Side-chain changes in a nanobody against a Natrialbaceae Tat signal sequence protein

The target was a Natrialbaceae protein, possibly a single domain, annotated as a Tat (twin-arginine translocation) pathway signal sequence.

Target sequence: MVSRRNLLTSIATLTSATLAGCSTFLEEESDRHYANMYNGAEKPHDFVVTVTNKAGETIFDHEYELGARSADENRIIDGTPREVTVTIDDTNPVQFPWAPRDGVGTYPEDGCSEGTSASLVIYYQMATEEEITPIYGCATVRDQ

Starting nanobody: EVQLVESGGGLVQAGGSLRLSCVASGITFDSIVMAWYRQPPGNERDWVATIVLGVTDYADSVKGRFTVSRDNAKNTLYLQMNSLEPEDTATYYCWDFKRNIWGQGTLVTVSS

The site spanned target strands bearing Y38, R69 to N74, S119 to Y123 and I135 to C138, with loops around T106 and M126. Numbering is sequential along each chain and follows no antibody scheme. All structures and binding effects were computed, and would need experiments to confirm them. Each mutant carried changes to the binder and was compared with the parent, the best design up to that point.

1. T50K/F97M was predicted to impair binding. In CDR3, methionine kept phenylalanine's contacts with target Y38, R69 and S70 but lost G40 and A71. In CDR2, lysine leaned on target M126, which threonine had only grazed, and binder D57 lost its hydrogen bond to target A127. Either change could have been responsible.

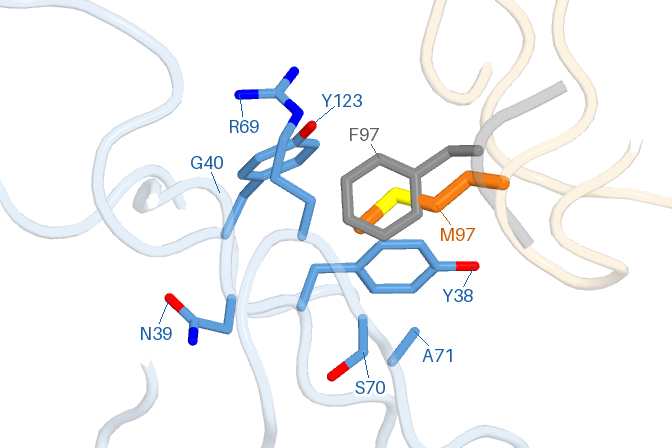
F97M near target Y38, R69, S70 and A71, with the old side chain gray, the new one orange and target residues blue. The close-ups each come from a single predicted structure, whose polar contacts are dashed; a bond that most other predictions lack is treated as absent in the text.

2. L53I/G54F, in CDR2, was predicted to be severely damaging. Isoleucine still met target I135 but lacked leucine's backbone hydrogen bond to target T106, against which the new phenylalanine now rested. Replacing the flexible glycine may have distorted the loop.

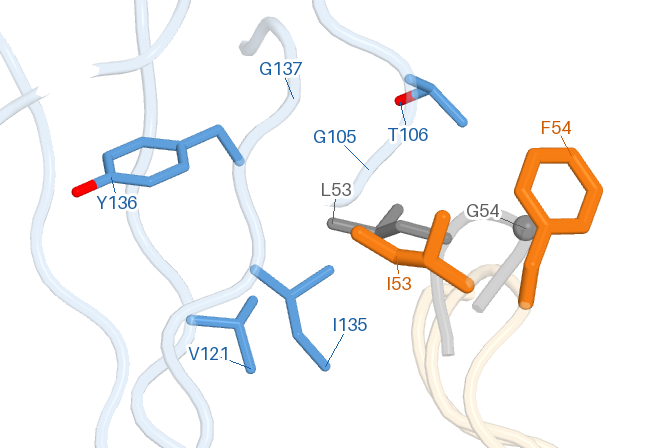
L53I/G54F beside target T106 and I135.

3. I32F/L53P was predicted to impair binding greatly. The CDR1 phenylalanine added target Y38 to an existing V121 contact. Proline, which has no backbone NH, lost the hydrogen bond to target T106 and most contact with I135, probably outweighing that gain.

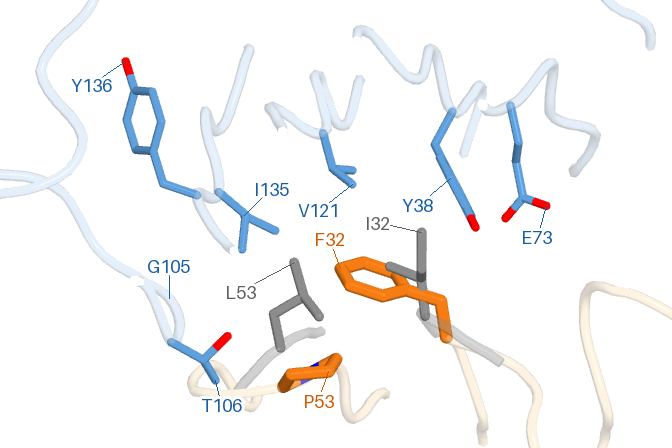
I32F/L53P with target Y38, T106, V121 and I135.

4. F29S/L53F was predicted to be highly advantageous and became the parent. Binder position 29 made no lasting contact before or after. Phenylalanine 53 gave up the backbone bond to target T106 but spread from I135 across S119, V121, Y136 and G137. Covering this partly hydrophobic surface with a broad ring was the likelier source of the gain, although neither change was tested alone.

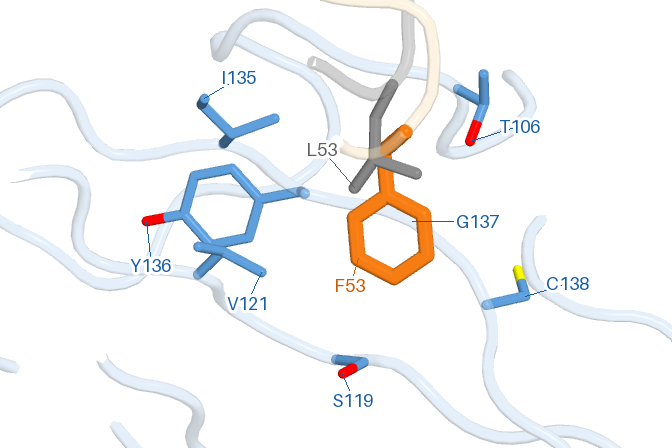
L53F among target S119, V121, I135, Y136 and G137.

5. S31G/T50I was predicted to be very damaging. In the new parent, binder T50 touched and hydrogen-bonded to target Y38; isoleucine, lacking a hydroxyl, met Y123 instead. Losing that bond was a plausible cost. Glycine removed only a faint contact with target E73, but might also have loosened CDR1.

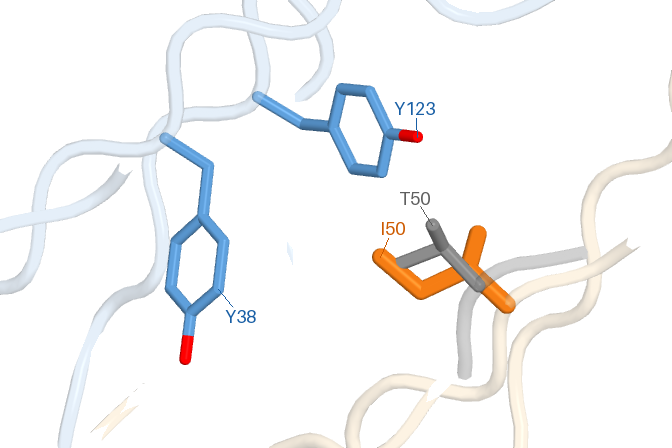
T50I beside target Y38 and Y123.

6. With I32L/F97R, binding was predicted to be impaired. Leucine traded packing and a backbone hydrogen bond with target E73 for contact with N36. Arginine bonded to the backbone of target A71 but abandoned Y38, R69 and S70, and binder V33 also lost its bond to target E73. The new polar contact apparently could not compensate.

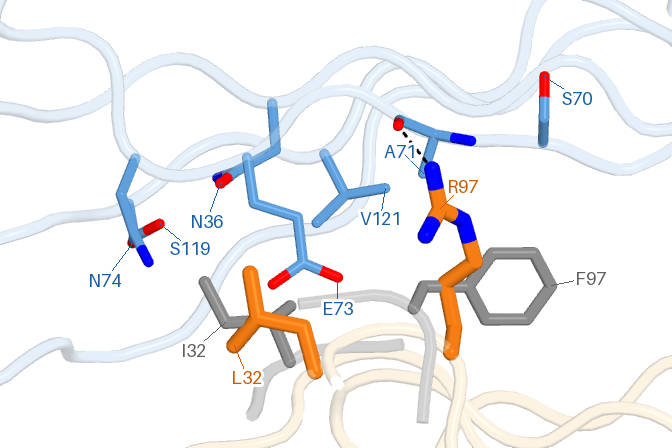
I32L/F97R with target N36, S70, A71 and E73.

7. I32T/F53P was predicted to impair binding severely. Proline rested on target T106, leaving the strand surface that phenylalanine had covered, while threonine lost target E73. The nanobody shifted its position, gaining a hydrogen bond to target R69 but losing the one to Y38.

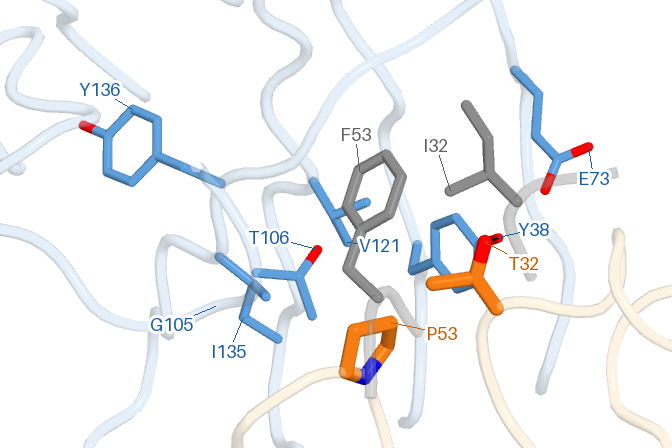
I32T/F53P near target E73, T106, V121 and I135.

8. S31G/F53G was predicted to do substantial damage. Without a side chain, binder position 53 only brushed target G105, T106 and I135. Binder G31 made no lasting contact, and its neighbours I32 and V33 lost their backbone bonds to target E73. Lost packing and added flexibility may both have contributed.

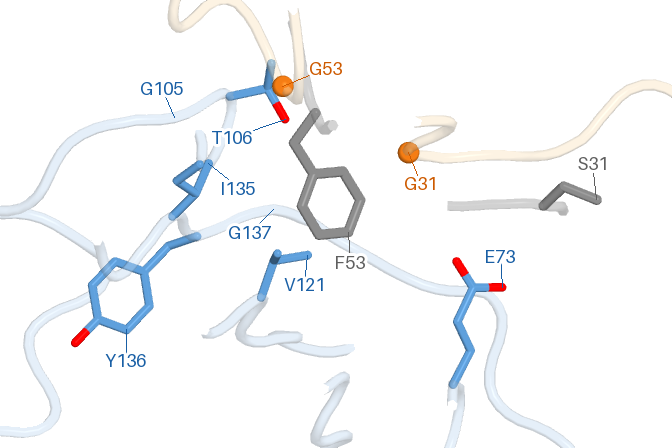
S31G/F53G with target E73, G105, T106 and I135.

9. G54I/F97L was predicted to be strongly damaging. Isoleucine pressed on target T106, which glycine had scarcely reached. Leucine kept target A71 and gained E73 but left Y38, R69 and S70, and the CDR1 backbone bonds to target E73 disappeared. As in mutant 2, bulk at binder position 54 may have disturbed the fit.

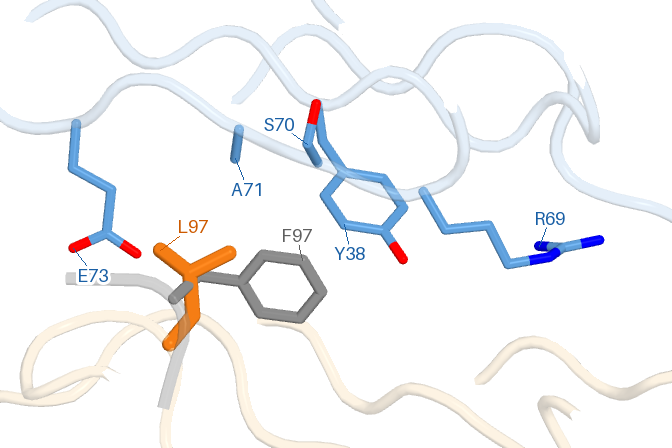
F97L near target Y38, R69, S70, A71 and E73.

10. For V52L/F53L, a large impairment was predicted. Binder L52 touched target V121, Y123 and I135, just as valine had, whereas L53 fell short of target S119 and V121. This suggested a cost to losing the ring, though a poorer fit at 52 remained possible.

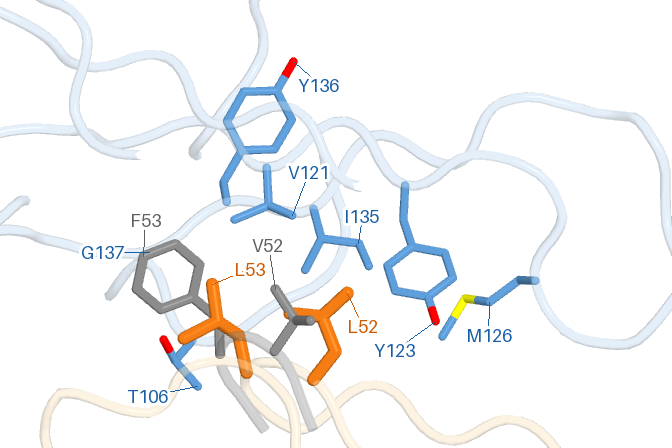
V52L/F53L among target V121, Y123, I135 and Y136.

11. D30L/F53N was predicted to impair binding sharply. Leucine removed a salt bridge between CDR1 and target R142. Asparagine made a backbone bond to target T106 but supplied none of the ring's packing, so both charge pairing and hydrophobic contact were lost.

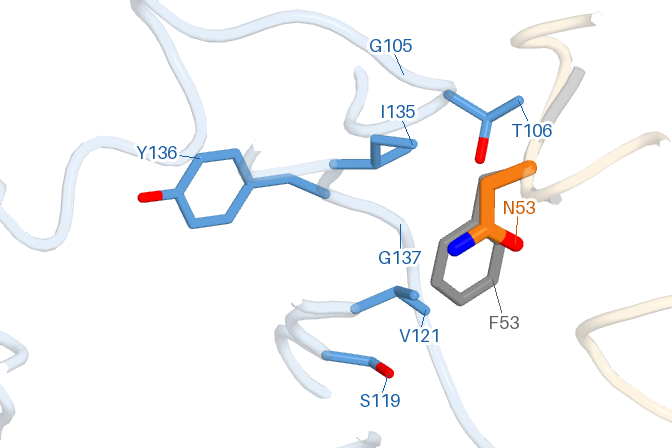
F53N beside target T106, S119, V121 and I135.

12. V33I/K98Y was predicted to improve binding and was carried forward. Isoleucine kept target Y38 and the backbone bond to E73, while exchanging packing on A71 for E73. Binder K98 had lain near the similarly charged target R142; tyrosine instead settled against target E73 and N74. Reduced repulsion and better packing were both plausible explanations.

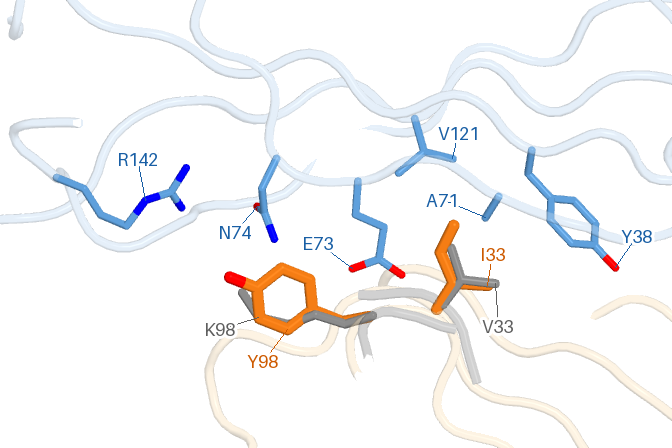
V33I/K98Y with target Y38, E73, N74 and R142.

13. T56G/F97L was predicted to be advantageous, giving the next parent. Glycine shed a marginal contact with target M126, and leucine retained Y38, S70 and A71. A backbone bond to target E73 passed from binder I33 to Y98. These contacts did not clearly explain the gain, but the result cast suspicion on G54I in mutant 9, albeit in a different parent.

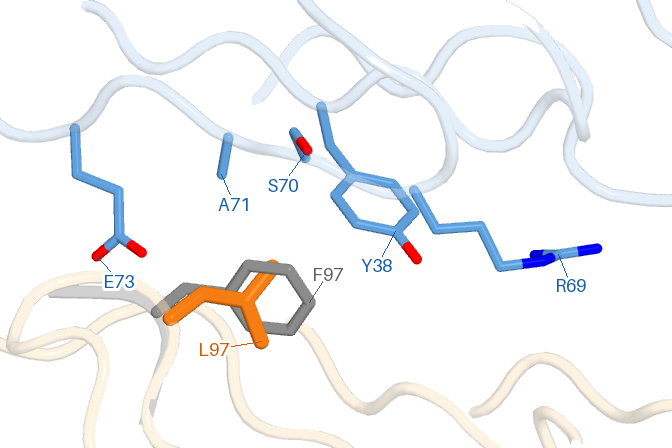
F97L beside target Y38, S70 and A71.

14. V52I/F53L was predicted to be damaging. Isoleucine added contact with target Y38, while leucine kept the backbone bond to target T106 present in this parent but again lost S119 and V121. The resemblance to mutant 10 strengthened the inference that phenylalanine suited this surface better than leucine.

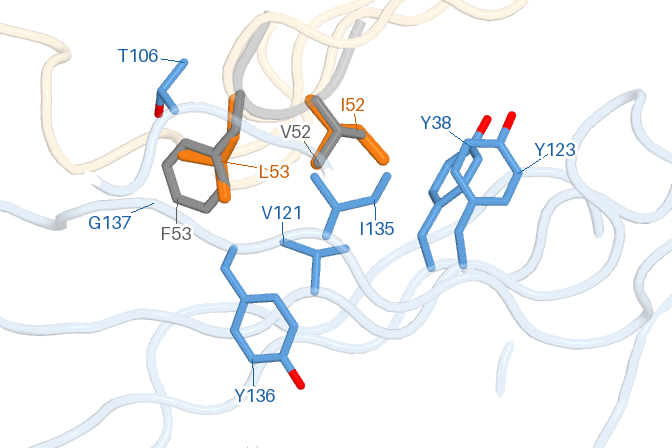
V52I/F53L with target Y38, T106, V121 and I135.

15. I32V/F53V was predicted to be tolerated, with binding about unchanged, and the parent was kept. Binder V32 preserved the backbone bond to target E73 and added packing on N36 and E73. Binder V53 lost its backbone bond and met only target T106 and I135. Gains in CDR1 may have offset these losses.

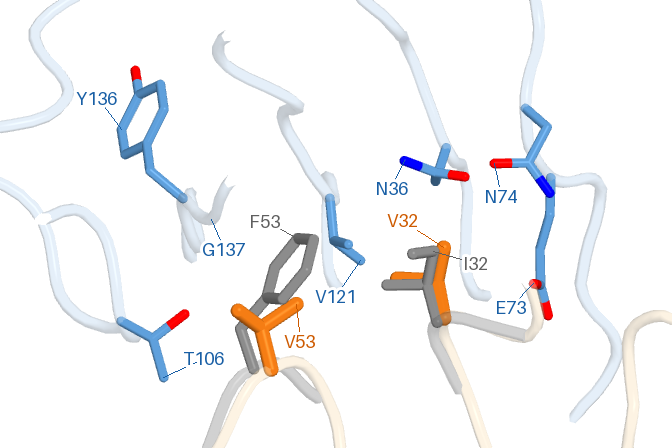
I32V/F53V near target N36, E73, T106 and V121.

16. D30N/L97I was predicted to be neutral and was not adopted. Isoleucine matched leucine's contacts with target Y38, S70 and A71. Asparagine lost a backbone bond to target N74, while contacts around target E73 were redistributed among binder I32, I33 and Y98, apparently with little net effect.

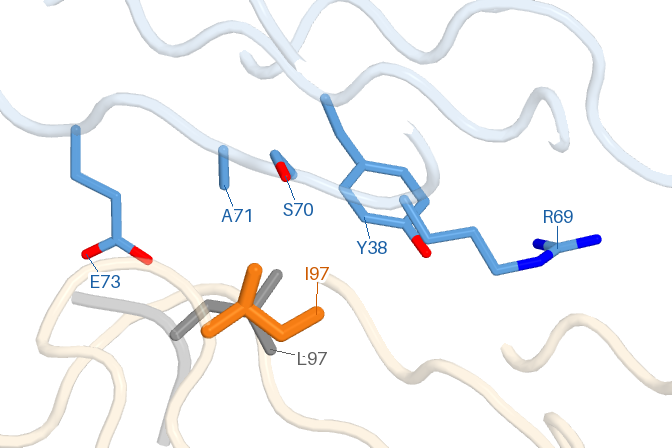
L97I with target Y38, S70 and A71.

17. I32A/F53R was predicted to be tolerated without benefit, so the parent stayed. Alanine kept the backbone bond to target E73. Arginine lost target V121, Y136 and the T106 backbone bond, but lay along T106, S119, I135 and G137 and hydrogen-bonded to S119. Its long aliphatic stem and polar tip seemed able to stand in for the ring.

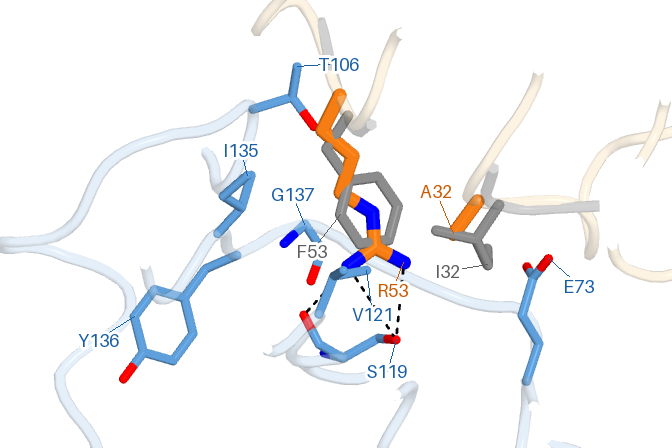
I32A/F53R among target E73, T106, S119, I135 and G137.

18. S31F/T50L was predicted to impair binding greatly. Phenylalanine found no stable partner, and leucine touched target Y38 and Y123 but could not reproduce threonine's hydrogen bond to Y38. CDR1 lost backbone bonds to target E73 and N74, with binder D30 bonding to target T140 instead. As in mutant 5, the missing hydroxyl was a likely cause, but both mutants also altered binder S31.

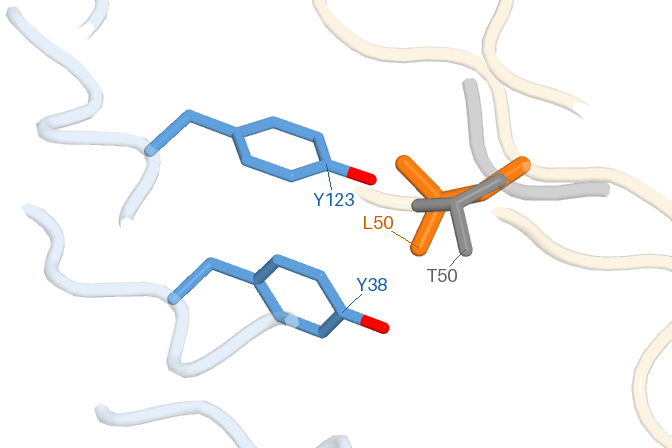
T50L next to target Y38 and Y123.

The best design overall was mutant 13, which carried F29S/V33I/L53F/T56G/F97L/K98Y. It was predicted to bind far better than the starting nanobody, through a confidently modelled interface.

Final nanobody: EVQLVESGGGLVQAGGSLRLSCVASGITSDSIIMAWYRQPPGNERDWVATIVFGVGDYADSVKGRFTVSRDNAKNTLYLQMNSLEPEDTATYYCWDLYRNIWGQGTLVTVSS

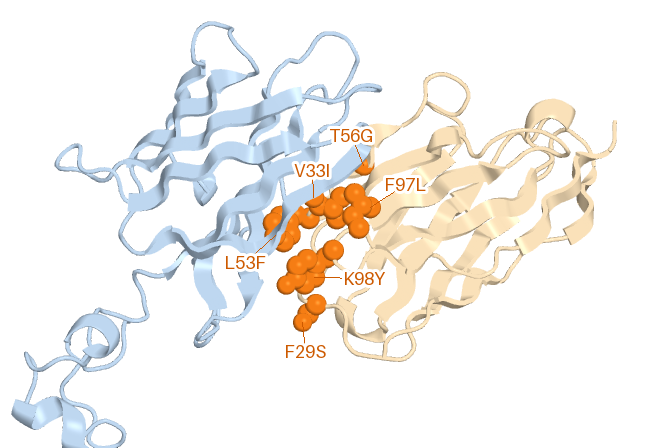
The final complex, with the target pale blue, the binder pale orange and side chains that differ from the start as orange spheres.

Against this target, the predictions favored a CDR2 that covered the hydrophobic surface around target V121 and I135, using valine at binder position 52 and phenylalanine at 53. Arginine or valine at 53 was tolerated alongside a smaller residue at 32, whereas mutants introducing proline, glycine or asparagine there, or restoring leucine, fared worse.

Around target Y38, they favored a hydrogen-bonding threonine at binder position 50, isoleucine at 33, and leucine or isoleucine at 97. Target E73 and N74 were held by backbone bonds from binder positions 30, 32 and 98, with an uncharged tyrosine at 98 lying against both.

The predictions argued against bulk at binder G54, replacement of T50 or S31, and positive charge at 97 or 98. Because every mutant combined two changes, each of these preferences remained an inference.